Target: molybdopterin converting factor, subunit 1, from Coprothermobacter: MRITVQINDYFNRYGVRSGEIELPAGATVADLLKSLGIPLSEIGFVVRNSTVLKETEQLRDGDVVLILPFVLGG

Starting antibody Fv, heavy and light chains, each numbered sequentially from its own first residue: VH: QVQLVQSEAEVKKPGSSVKVSCKASGGSSKNYFDSWVRQAPGQGLEWMGGILTPRDTTNYAQKFQGRVTITADKSTSTAYMELSSLRSEDTAVYYCARIQVIISEGRVTLQQYWGQGTLVTVSS VL: DIQMTQSPSSLSASVGDRVTITCRASQSIEKHLNWYQQKPGKAPKLLIYAASNRASGVPSRFSGSGSGTDFTLTISSLQPEDFATYYCQQYYSSERTFGQGTKVEIK

A model of the two together, with the target as the first chain:
């Protein structure tokens, strides 16, 4: 399945950029974060539409996901 | 509008612990970052640590690592800061601060609130 | 940790003066810097976020600038209600740090 990832520019320090990513069917938010190589301690929120997703949430084909850092806003 | 109300002032003996509460009212968001900041008399602000809800990710200032524990009760929108092995140098006003994360239509809005402060006095 | 150094530590100025306070980070923090105002006996109040953006309800006489390591808070025309202590704070790292503070006294 194909997921569109919108990466906060804070994560450029890990070499991660916005774009599309291919994941196995049934992949979770945790699987996405692992494939991106972002340390879990750096993650603040993972957002689909208006909803903050748990790490166990399954992704769907065509999902647009926003990834925000822990250090967001102070 | 969100209000943060902290527990009352406390007087503690050296070697004991204190647990300060910070209850939010008037907000509906379950996505927030709560920080604890202290200020000794006549001194500047000192960040102690914080907790990110709903993931419950904690981070502590190196100075307080091992003595501070920050927790949250999401059902009551209440944060707690516990400081152990108290010394006279821990006499300070302890503030909680919340960054509330509001997500709508792919946009993220941040709103910041502060509690009134809790005086903790450590004296023999 | 990232050390934040403010200057001056205190200043006295007259109503209507332009006041400038600086904050220097020990390493680049990009624009991840807040400015706070604190009046005696009160909690801090956010003035500026992300180095240059005024928080809601903050008068336009307050402005922030800078990026990297050097940051400035400017009060273009000091008012009597601006008597306070001002703090910068970095949030580039998980361990946030404040500057030591700058006390502004009105002559």
């Amino acid at each position: 399945m194909r997921i569109t990832v919108q990466i906060n520019d804070y994560f450029n320090r890990y070499g991660v950029r916005s774009g599309e990513i291919e994941l196995p069917a049934g992949a979770t938010v945790a699987d996405l974060l692992k494939s991106l190589g972002i340390p879990l301690s750096e993650i603040g929120f993972v957002v689909r539409n208006s909803t903050v997703l748990k790490e166990t949430e399954q992704l769907r084909d065509g999902d647009v996901v926003l990834i925000l850092p822990f250090v967001l806003g102070g | 509008q969100v209000q943060l109300v902290q527990s009352e002032a406390e007087v503690k003996k050296p070697g004991s612990s204190v647990k300060v509460s910070c209850k939010a009212s008037g907000g509906s968001s379950k996505n927030y970052f709560d920080s604890w900041v202290r200020q000794a008399p006549g001194q500047g602000l000192e960040w102690m640590g914080g907790i990110l809800t709903p993931r419950d990710t904690t981070n502590y200032a190196q100075k307080f690592q091992g003595r501070v524990t920050i927790t949250a009760d999401k059902s009551t929108s209440t944060a707690y800061m516990e400081l152990s092995s108290l010394r006279s140098e821990d006499t300070a006003v302890y503030y909680c601060a919340r960054i509330q994360v509001i997500i709508s239509e792919g946009r993220v809005t941040l709103q910041q609130y502060w509690g009134q402060g809790t005086l903790v006095t450590v004296s023999s | 940790d990232i050390q934040m150094t403010q200057s001056p530590s205190s200043l006295s100025a007259s109503v209507g003066d332009r006041v400038t306070i600086t904050c220097r980070a020990s390493q680049s923090i990009e624009k991840h810097l807040n400015w706070y105002q604190q009046k005696p006996g009160k909690a801090p109040k956010l003035l500026i976020y992300a180095a240059s953006n005024r928080a809601s309800g903050v008068p336009s006489r307050f402005s922030g600038s800078g990026s990297g390591t050097d940051f400035t808070l400017t009060i273009s025309s000091l008012q009597p209600e601006d008597f306070a202590t001002y703090y910068c704070q970095q949030y580039y790292s998980s361990e946030r740090t404040f500057g030591q503070g700058t006390k502004v006294e009105i002559k």

The structures here are computed, and so are the outcomes: each reported change in binding is a prediction, not a measurement.

## Variant 1: heavy p.Asn59Met / light p.Tyr91Ser

Heavy Asn59, in CDR-H2, rests against target Phe70. Light Tyr91, in CDR-L3, covers Gly73 and Gly74 at the target's C-terminal end. The first mutation brings in a longer, hydrophobic side chain; the second removes an aromatic ring.

This variant ranks worse than the parent sequence, which is retained. Neither new side chain settles into a reliable modelled position. Serine is probably too small to replace the cover tyrosine gives the two glycines, but the mutations come together and their shares cannot be separated.

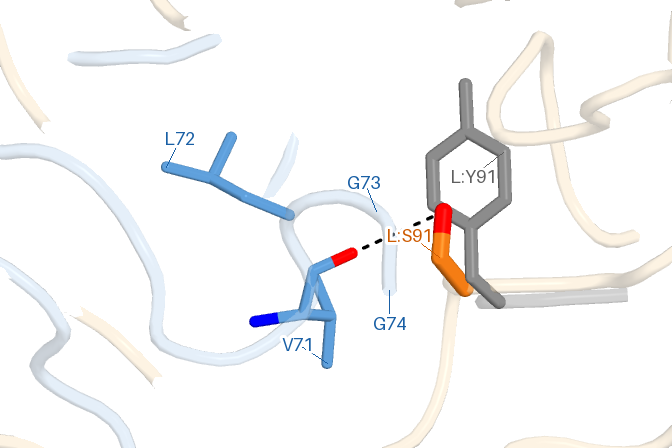
Light p.Tyr91Ser, with the old side chain in gray, the new one in orange and target residues Val71, Leu72, Gly73 and Gly74 in blue. These views use one predicted model apiece and draw its polar contacts as dashes; the text counts only contacts that most of the models share.

## Variant 2: heavy p.Val108Tyr

Heavy Val108 sits in CDR-H3 and touches target Leu68. The mutation replaces a small aliphatic side chain with a large aromatic one that also carries a hydroxyl group.

Predicted binding is stronger, and the variant becomes the parent sequence. Tyr108 keeps Leu68, reaches Leu72 and forms a hydrogen bond with target Asn8, while heavy Arg55 loses its packing against Ile43. The likely reason is that tyrosine's size and mixed character let it cover leucines and meet a polar neighbour at once.

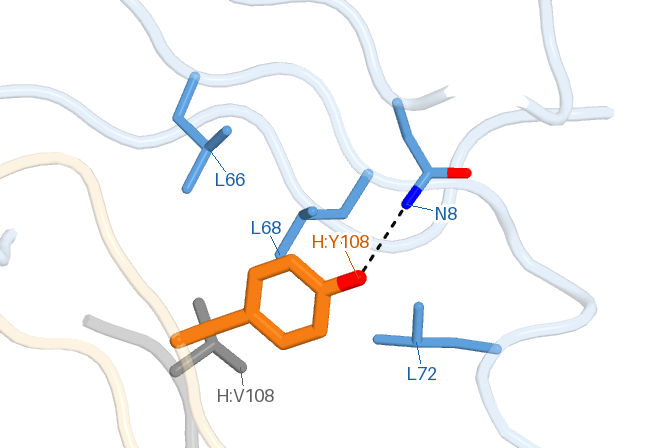
Heavy p.Val108Tyr beside target residues Asn8, Leu66, Leu68 and Leu72.

## Variant 3: heavy p.Asn31Met

Heavy Asn31, in CDR-H1, lies against target Phe45. Here a polar amide gives way to a flexible, hydrophobic thioether.

The mutation is expected to enhance affinity, and it is carried forward. Met31 stays on Phe45 and adds Val52. Nearby, heavy Pro54 also gains Val52 and heavy Tyr108 gains Leu66, though heavy Val101 gives up Leu72. A hydrophobic side chain plausibly suits the Phe45 and Val52 surface better than an amide does.

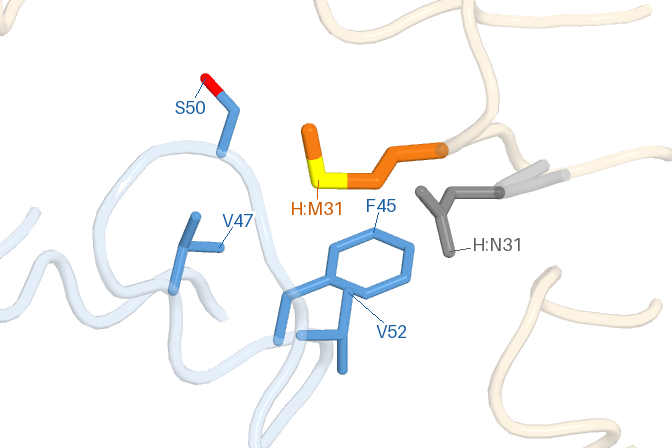
Heavy p.Asn31Met beside target residues Phe45, Val47, Ser50 and Val52.

## Variant 4: heavy p.Tyr32Met / light p.Asn34Asp

Heavy Tyr32, in CDR-H1, only grazes target Phe45. Light Asn34, in CDR-L1, uses its side chain to hydrogen-bond the backbone of Gly73. One mutation removes an aromatic ring, and the other turns a neutral amide into an acid.

Predicted binding is weaker, so the parent sequence stands. Met32 still only grazes Phe45, while Asp34 shifts its hydrogen bond to the backbone of Gly74. Light Leu46 and Tyr49 gain Gly74, but heavy Ile99 loses it and heavy Leu110 loses Leu72. Negative charge near the target's C-terminus may be unfavourable; the paired mutations leave this unproven.

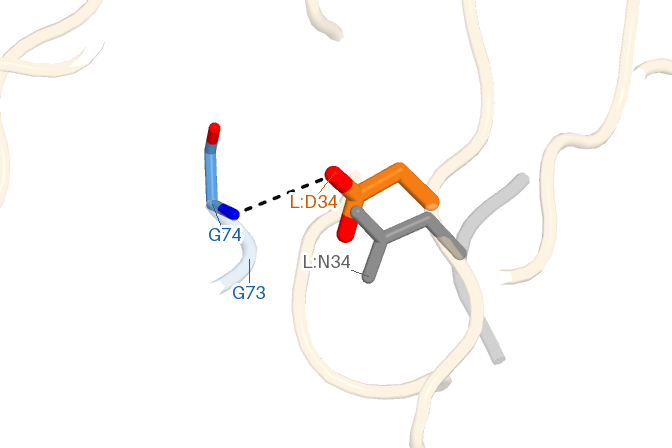
Light p.Asn34Asp beside target residues Gly73 and Gly74.

## Variant 5: heavy p.Pro54Gln / heavy p.Thr57Glu

Both positions belong to CDR-H2. Heavy Pro54 contacts target Phe45 and Val52, and heavy Thr57 contacts Phe70. The mutations introduce a longer polar side chain and a negatively charged one.

The pair ranks level with the parent sequence and is not carried forward. Gln54 and Glu57 retain the contacts of the residues they replace. Heavy Val101 gains Leu68, while light Ser94 loses Phe70. The preserved contacts fit the unchanged ranking, although opposing effects could also cancel.

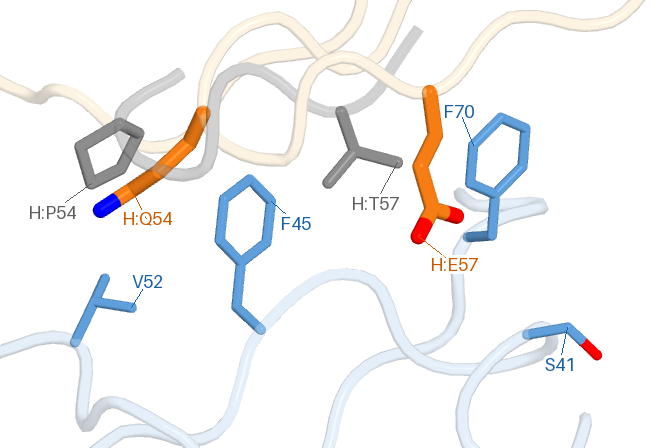
Heavy p.Pro54Gln / p.Thr57Glu beside target residues Ser41, Phe45, Val52 and Phe70.

## Variant 6: heavy p.Val101Ser / heavy p.Tyr108Thr / light p.Tyr91His

In CDR-H3, heavy Val101 covers target Phe45, while heavy Tyr108 touches Leu66 and Leu68 and hydrogen-bonds Asn8. Light Tyr91 again lies over Gly73 and Gly74. All three are replaced by smaller or more polar side chains.

This variant ranks far worse, and the parent sequence is kept. None of the three replacements has a dependable modelled position. Loss of hydrophobic bulk across the interface is a reasonable explanation, but the damage cannot be assigned to any one mutation.

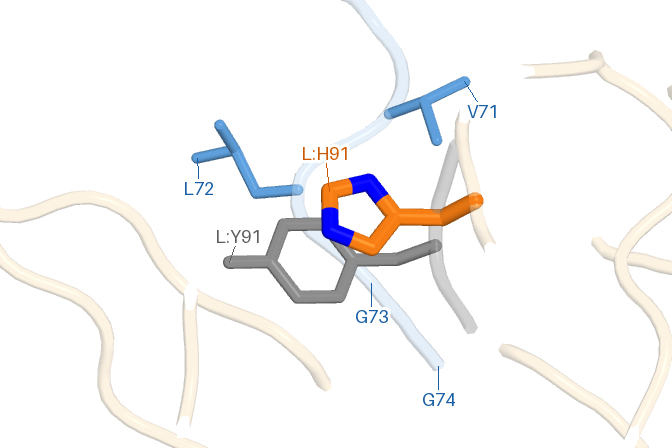
Light p.Tyr91His beside target residues Val71, Leu72, Gly73 and Gly74.

## Variant 7: heavy p.Phe33Ile / light p.Tyr91Glu

Heavy Phe33, in CDR-H1, packs against target Phe70, and light Tyr91 against Gly73 and Gly74. The first mutation exchanges an aromatic side chain for a branched aliphatic one; the second exchanges an aromatic one for an acid.

The combination is predicted to weaken binding and is set aside. Ile33 keeps Phe70 and adds Leu72. Glu91 touches Val71 and hydrogen-bonds the backbone of Gly73 through its side chain, yet light Asn34 and Gln89 lose their hydrogen bonds to the glycine backbone, and heavy Ile99 loses Gly74. An acid may suit this C-terminal end poorly, but the pair does not isolate that effect.

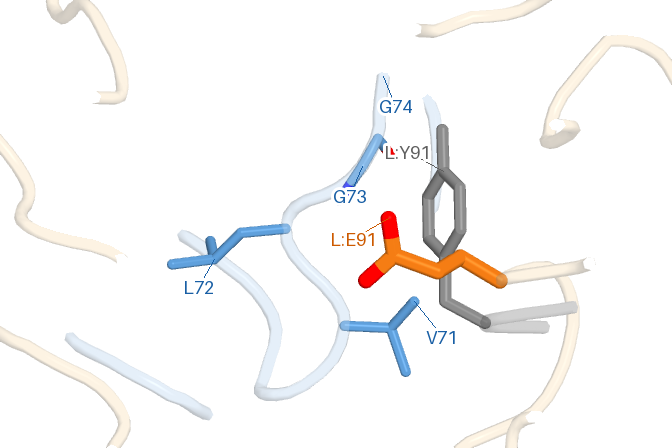
Light p.Tyr91Glu beside target residues Val71, Leu72, Gly73 and Gly74.

## Variant 8: heavy p.Phe33Ile / heavy p.Gly106Asn / light p.His32Phe

Heavy Phe33 is still on target Phe70. Heavy Gly106, in CDR-H3, comes only marginally close to Gln6, and light His32, in CDR-L1, lies against Tyr10. The mutations bring in an aliphatic side chain, an amide and an aromatic ring.

Together they rank better and form the new parent sequence. Ile33 touches Phe45 as well as Phe70, Asn106 makes fuller contact with Gln6, and Phe32 remains on Tyr10. The backbone of light Tyr92 gains a hydrogen bond to Tyr10, while light Gln89 and Ser94 each lose a contact. Better side-chain cover may contribute, without showing which mutation matters most.

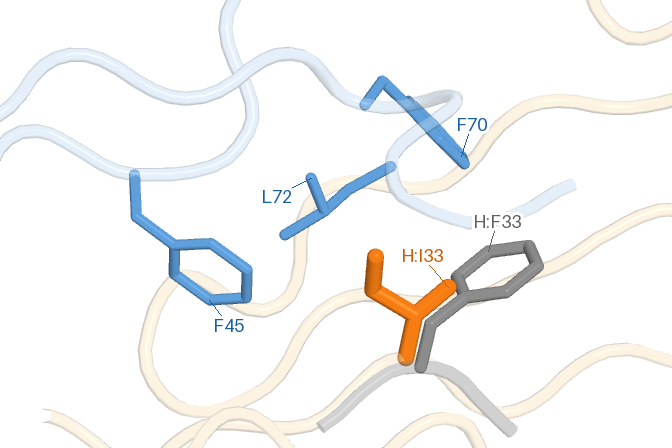
Heavy p.Phe33Ile beside target residues Phe45, Phe70 and Leu72.

## Variant 9: heavy p.Pro54Ile / light p.Ser52Asp

Heavy Pro54 touches target Phe45 and Val52. Light Ser52, in CDR-L2, has no steady target contact. Isoleucine enlarges the first side chain, and aspartate adds a charge at the second position.

Predicted binding is stronger, and both mutations are carried forward. Ile54 holds the same two target residues, Asp52 still has no steady contact, and light Gln89 gains Gly74. Against this, heavy Arg55 loses its bond to the Ile43 backbone, and heavy Val101 and Tyr108 lose Leu72. Isoleucine's greater hydrophobic surface may help at Phe45 and Val52, but the contacts do not settle the cause.

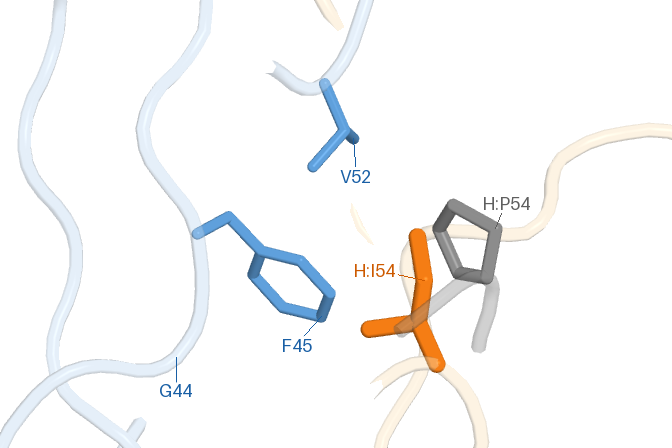
Heavy p.Pro54Ile beside target residues Gly44, Phe45 and Val52.

## Variant 10: heavy p.Arg55Leu / heavy p.Tyr108Trp / heavy p.Leu110Met

Heavy Arg55, in CDR-H2, forms a salt bridge with target Glu55 and hydrogen-bonds the backbone of Gly44. In CDR-H3, heavy Tyr108 covers Leu66 and Leu68 and bonds to Asn8, while heavy Leu110 covers Leu72. The replacements are all hydrophobic.

Predicted binding is far weaker, leaving the parent sequence in place. Leu55 merely skims Gly44; Trp108 keeps both leucines but not the Asn8 bond; Met110 keeps Leu72 and adds Gly73. An uncharged leucine cannot replace arginine's salt bridge, a likely contributor to the loss, though the other two mutations may share in it.

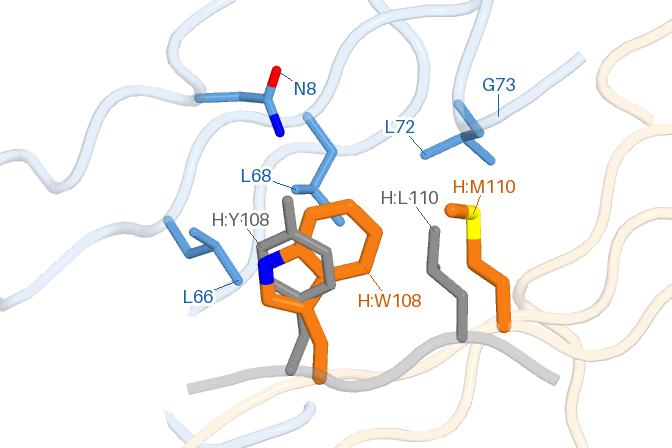
Heavy p.Tyr108Trp / p.Leu110Met beside target residues Asn8, Leu66, Leu68, Leu72 and Gly73.

## Variant 11: heavy p.Glu105Asn

Heavy Glu105 is in CDR-H3 but has no steady target contact in the parent sequence. The mutation replaces its charged side chain with a neutral amide.

Predicted binding is essentially unchanged, and the mutation is not adopted. Asn105 makes no steady contact either, which probably explains why the swap matters so little.

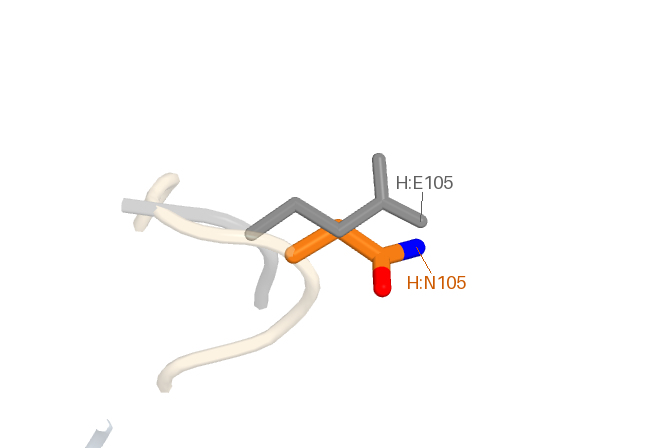
Heavy p.Glu105Asn, with no target residue close enough to be drawn.

## Variant 12: heavy p.Ile103Val

Heavy Ile103, in CDR-H3, touches target Val47 and Ser50. Valine is slightly smaller but equally hydrophobic.

The variant ranks about equal to the parent sequence, which remains in use. Val103 keeps both contacts, adds Leu66 and forms a hydrogen bond from its own backbone to Ser50. The similar chemistry of the two side chains fits the result, although the added contacts bring no predicted gain.

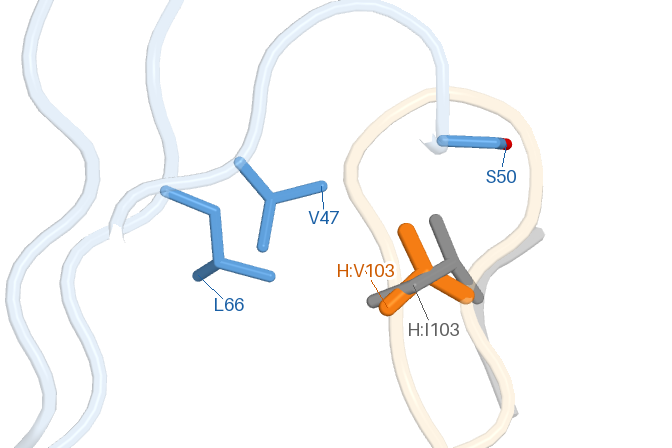
Heavy p.Ile103Val beside target residues Val47, Ser50 and Leu66.

## Variant 13: heavy p.Ile103His

The same heavy Ile103, still touching target Val47 and Ser50, is now replaced by histidine, which is aromatic and more polar.

No clear change in affinity is expected, and the parent sequence again stays. His103 retains both contacts and adds a hydrogen bond to Ser50. That bond may offset the loss of an aliphatic side chain.

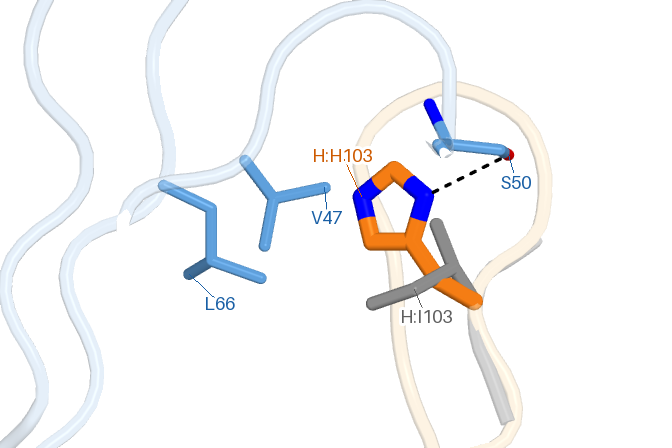
Heavy p.Ile103His beside target residues Val47, Ser50 and Leu66.

## Variant 14: heavy p.Lys30Glu / heavy p.Thr57Leu / heavy p.Ile103Val / heavy p.Leu110Ile

Heavy Lys30, in CDR-H1, just brushes target Phe45, and heavy Thr57, in CDR-H2, just brushes Phe70. In CDR-H3, Ile103 touches Val47 and Ser50, and Leu110 touches Leu72. The set reverses one charge, adds a larger hydrophobic side chain and makes two modest aliphatic swaps.

The combination is predicted to strengthen binding and becomes the parent sequence. Glu30 reaches Val52, Leu57 covers Ser41 and Phe70, Val103 meets Val47 and Leu66 with a backbone hydrogen bond to Ser50, and Ile110 adds Gly73. Heavy Arg55 regains Ile43, but heavy Tyr108 loses Asn8 and Leu66. Leucine's added hydrophobic surface may help; since p.Ile103Val alone is neutral, it is unlikely to explain the gain by itself.

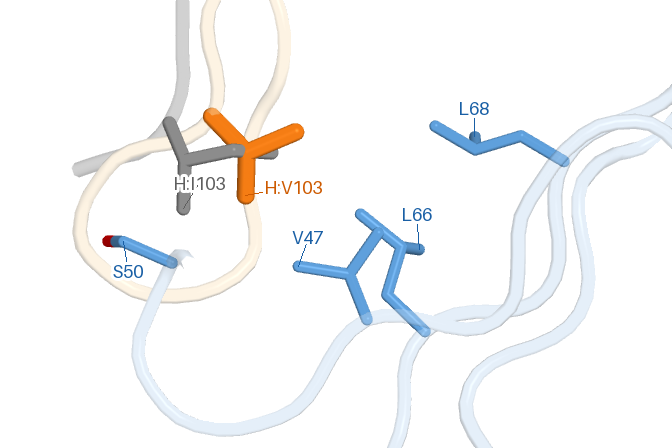
Heavy p.Ile103Val beside target residues Val47, Ser50, Leu66 and Leu68.

## Variant 15: heavy p.Val103Thr / heavy p.Ser104Glu / heavy p.Tyr108Lys / light p.Tyr92Thr

Heavy Val103 contacts target Val47 and Leu66 and bonds to Ser50 through its backbone; heavy Ser104 only skirts Ser50. Heavy Tyr108 covers Leu68 and Leu72. Light Tyr92, in CDR-L3, packs against Arg13 and gives it a backbone hydrogen bond. The replacements are polar or charged.

This variant ranks far worse and is not carried forward. Thr103 barely reaches Leu66, Glu104 and Lys108 have no steady contact, and Thr92 makes only marginal contacts. A new salt bridge between light Glu30 and Arg13 does not compensate. Replacing tyrosine with charged lysine beside leucines is a plausible part of the problem, but the four effects remain entangled.

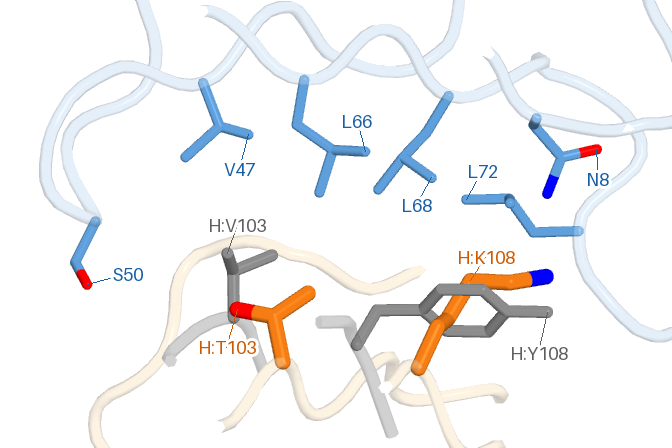
Heavy p.Val103Thr / p.Tyr108Lys beside target residues Asn8, Val47, Ser50, Leu66, Leu68 and Leu72.

## Resulting design

The overall best is variant 14, predicted to bind far more strongly than the starting design: VH: QVQLVQSEAEVKKPGSSVKVSCKASGGSSEMYIDSWVRQAPGQGLEWMGGILTIRDLTNYAQKFQGRVTITADKSTSTAYMELSSLRSEDTAVYYCARIQVIVSENRYTIQQYWGQGTLVTVSS VL: DIQMTQSPSSLSASVGDRVTITCRASQSIEKFLNWYQQKPGKAPKLLIYAADNRASGVPSRFSGSGSGTDFTLTISSLQPEDFATYYCQQYYSSERTFGQGTKVEIK

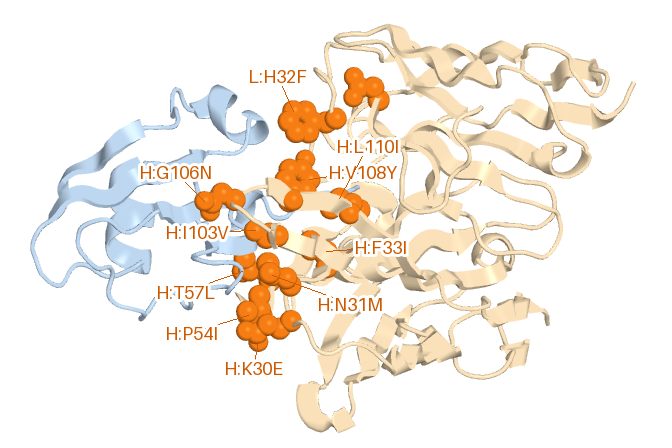
The whole complex, with the target in pale blue, the binder in pale orange and side chains that differ from the start as orange spheres.

## What this target wants from a binder

The predictions favor a hydrophobic heavy-chain surface over target Phe45, Val52 and Phe70. Methionine at heavy 31 has the clearest support, as a single mutation. Isoleucine at 33 and 54 and leucine at 57 appear in improved combinations, so their separate values are uncertain. Polar residues at 54 and 57 are tolerated together in one variant.

At heavy 108, tyrosine is favored over valine beside the target leucines. Threonine, tryptophan and lysine there all occur in much weaker combinations, which advises caution without proving each one harmful. The Asn8 bond seems helpful but not essential, since the best design lacks it. Heavy 103 accepts isoleucine, valine or histidine, while heavy 105 appears free to vary between glutamate and asparagine.

Heavy Arg55 is worth keeping for its salt bridge with target Glu55; its loss coincides with a large predicted drop. At the C-terminal glycines, the predictions favor keeping light Tyr91 and Asn34. Serine, histidine and glutamate at 91, and aspartate at 34, appear only in weaker variants, always alongside other mutations. Light Tyr92 against Arg13 and light Arg96 at Val71 and Gly74 also belong to the best predicted interface, though Arg96 is never varied. Above all, avoid stripping out several hydrophobic or aromatic contacts at once.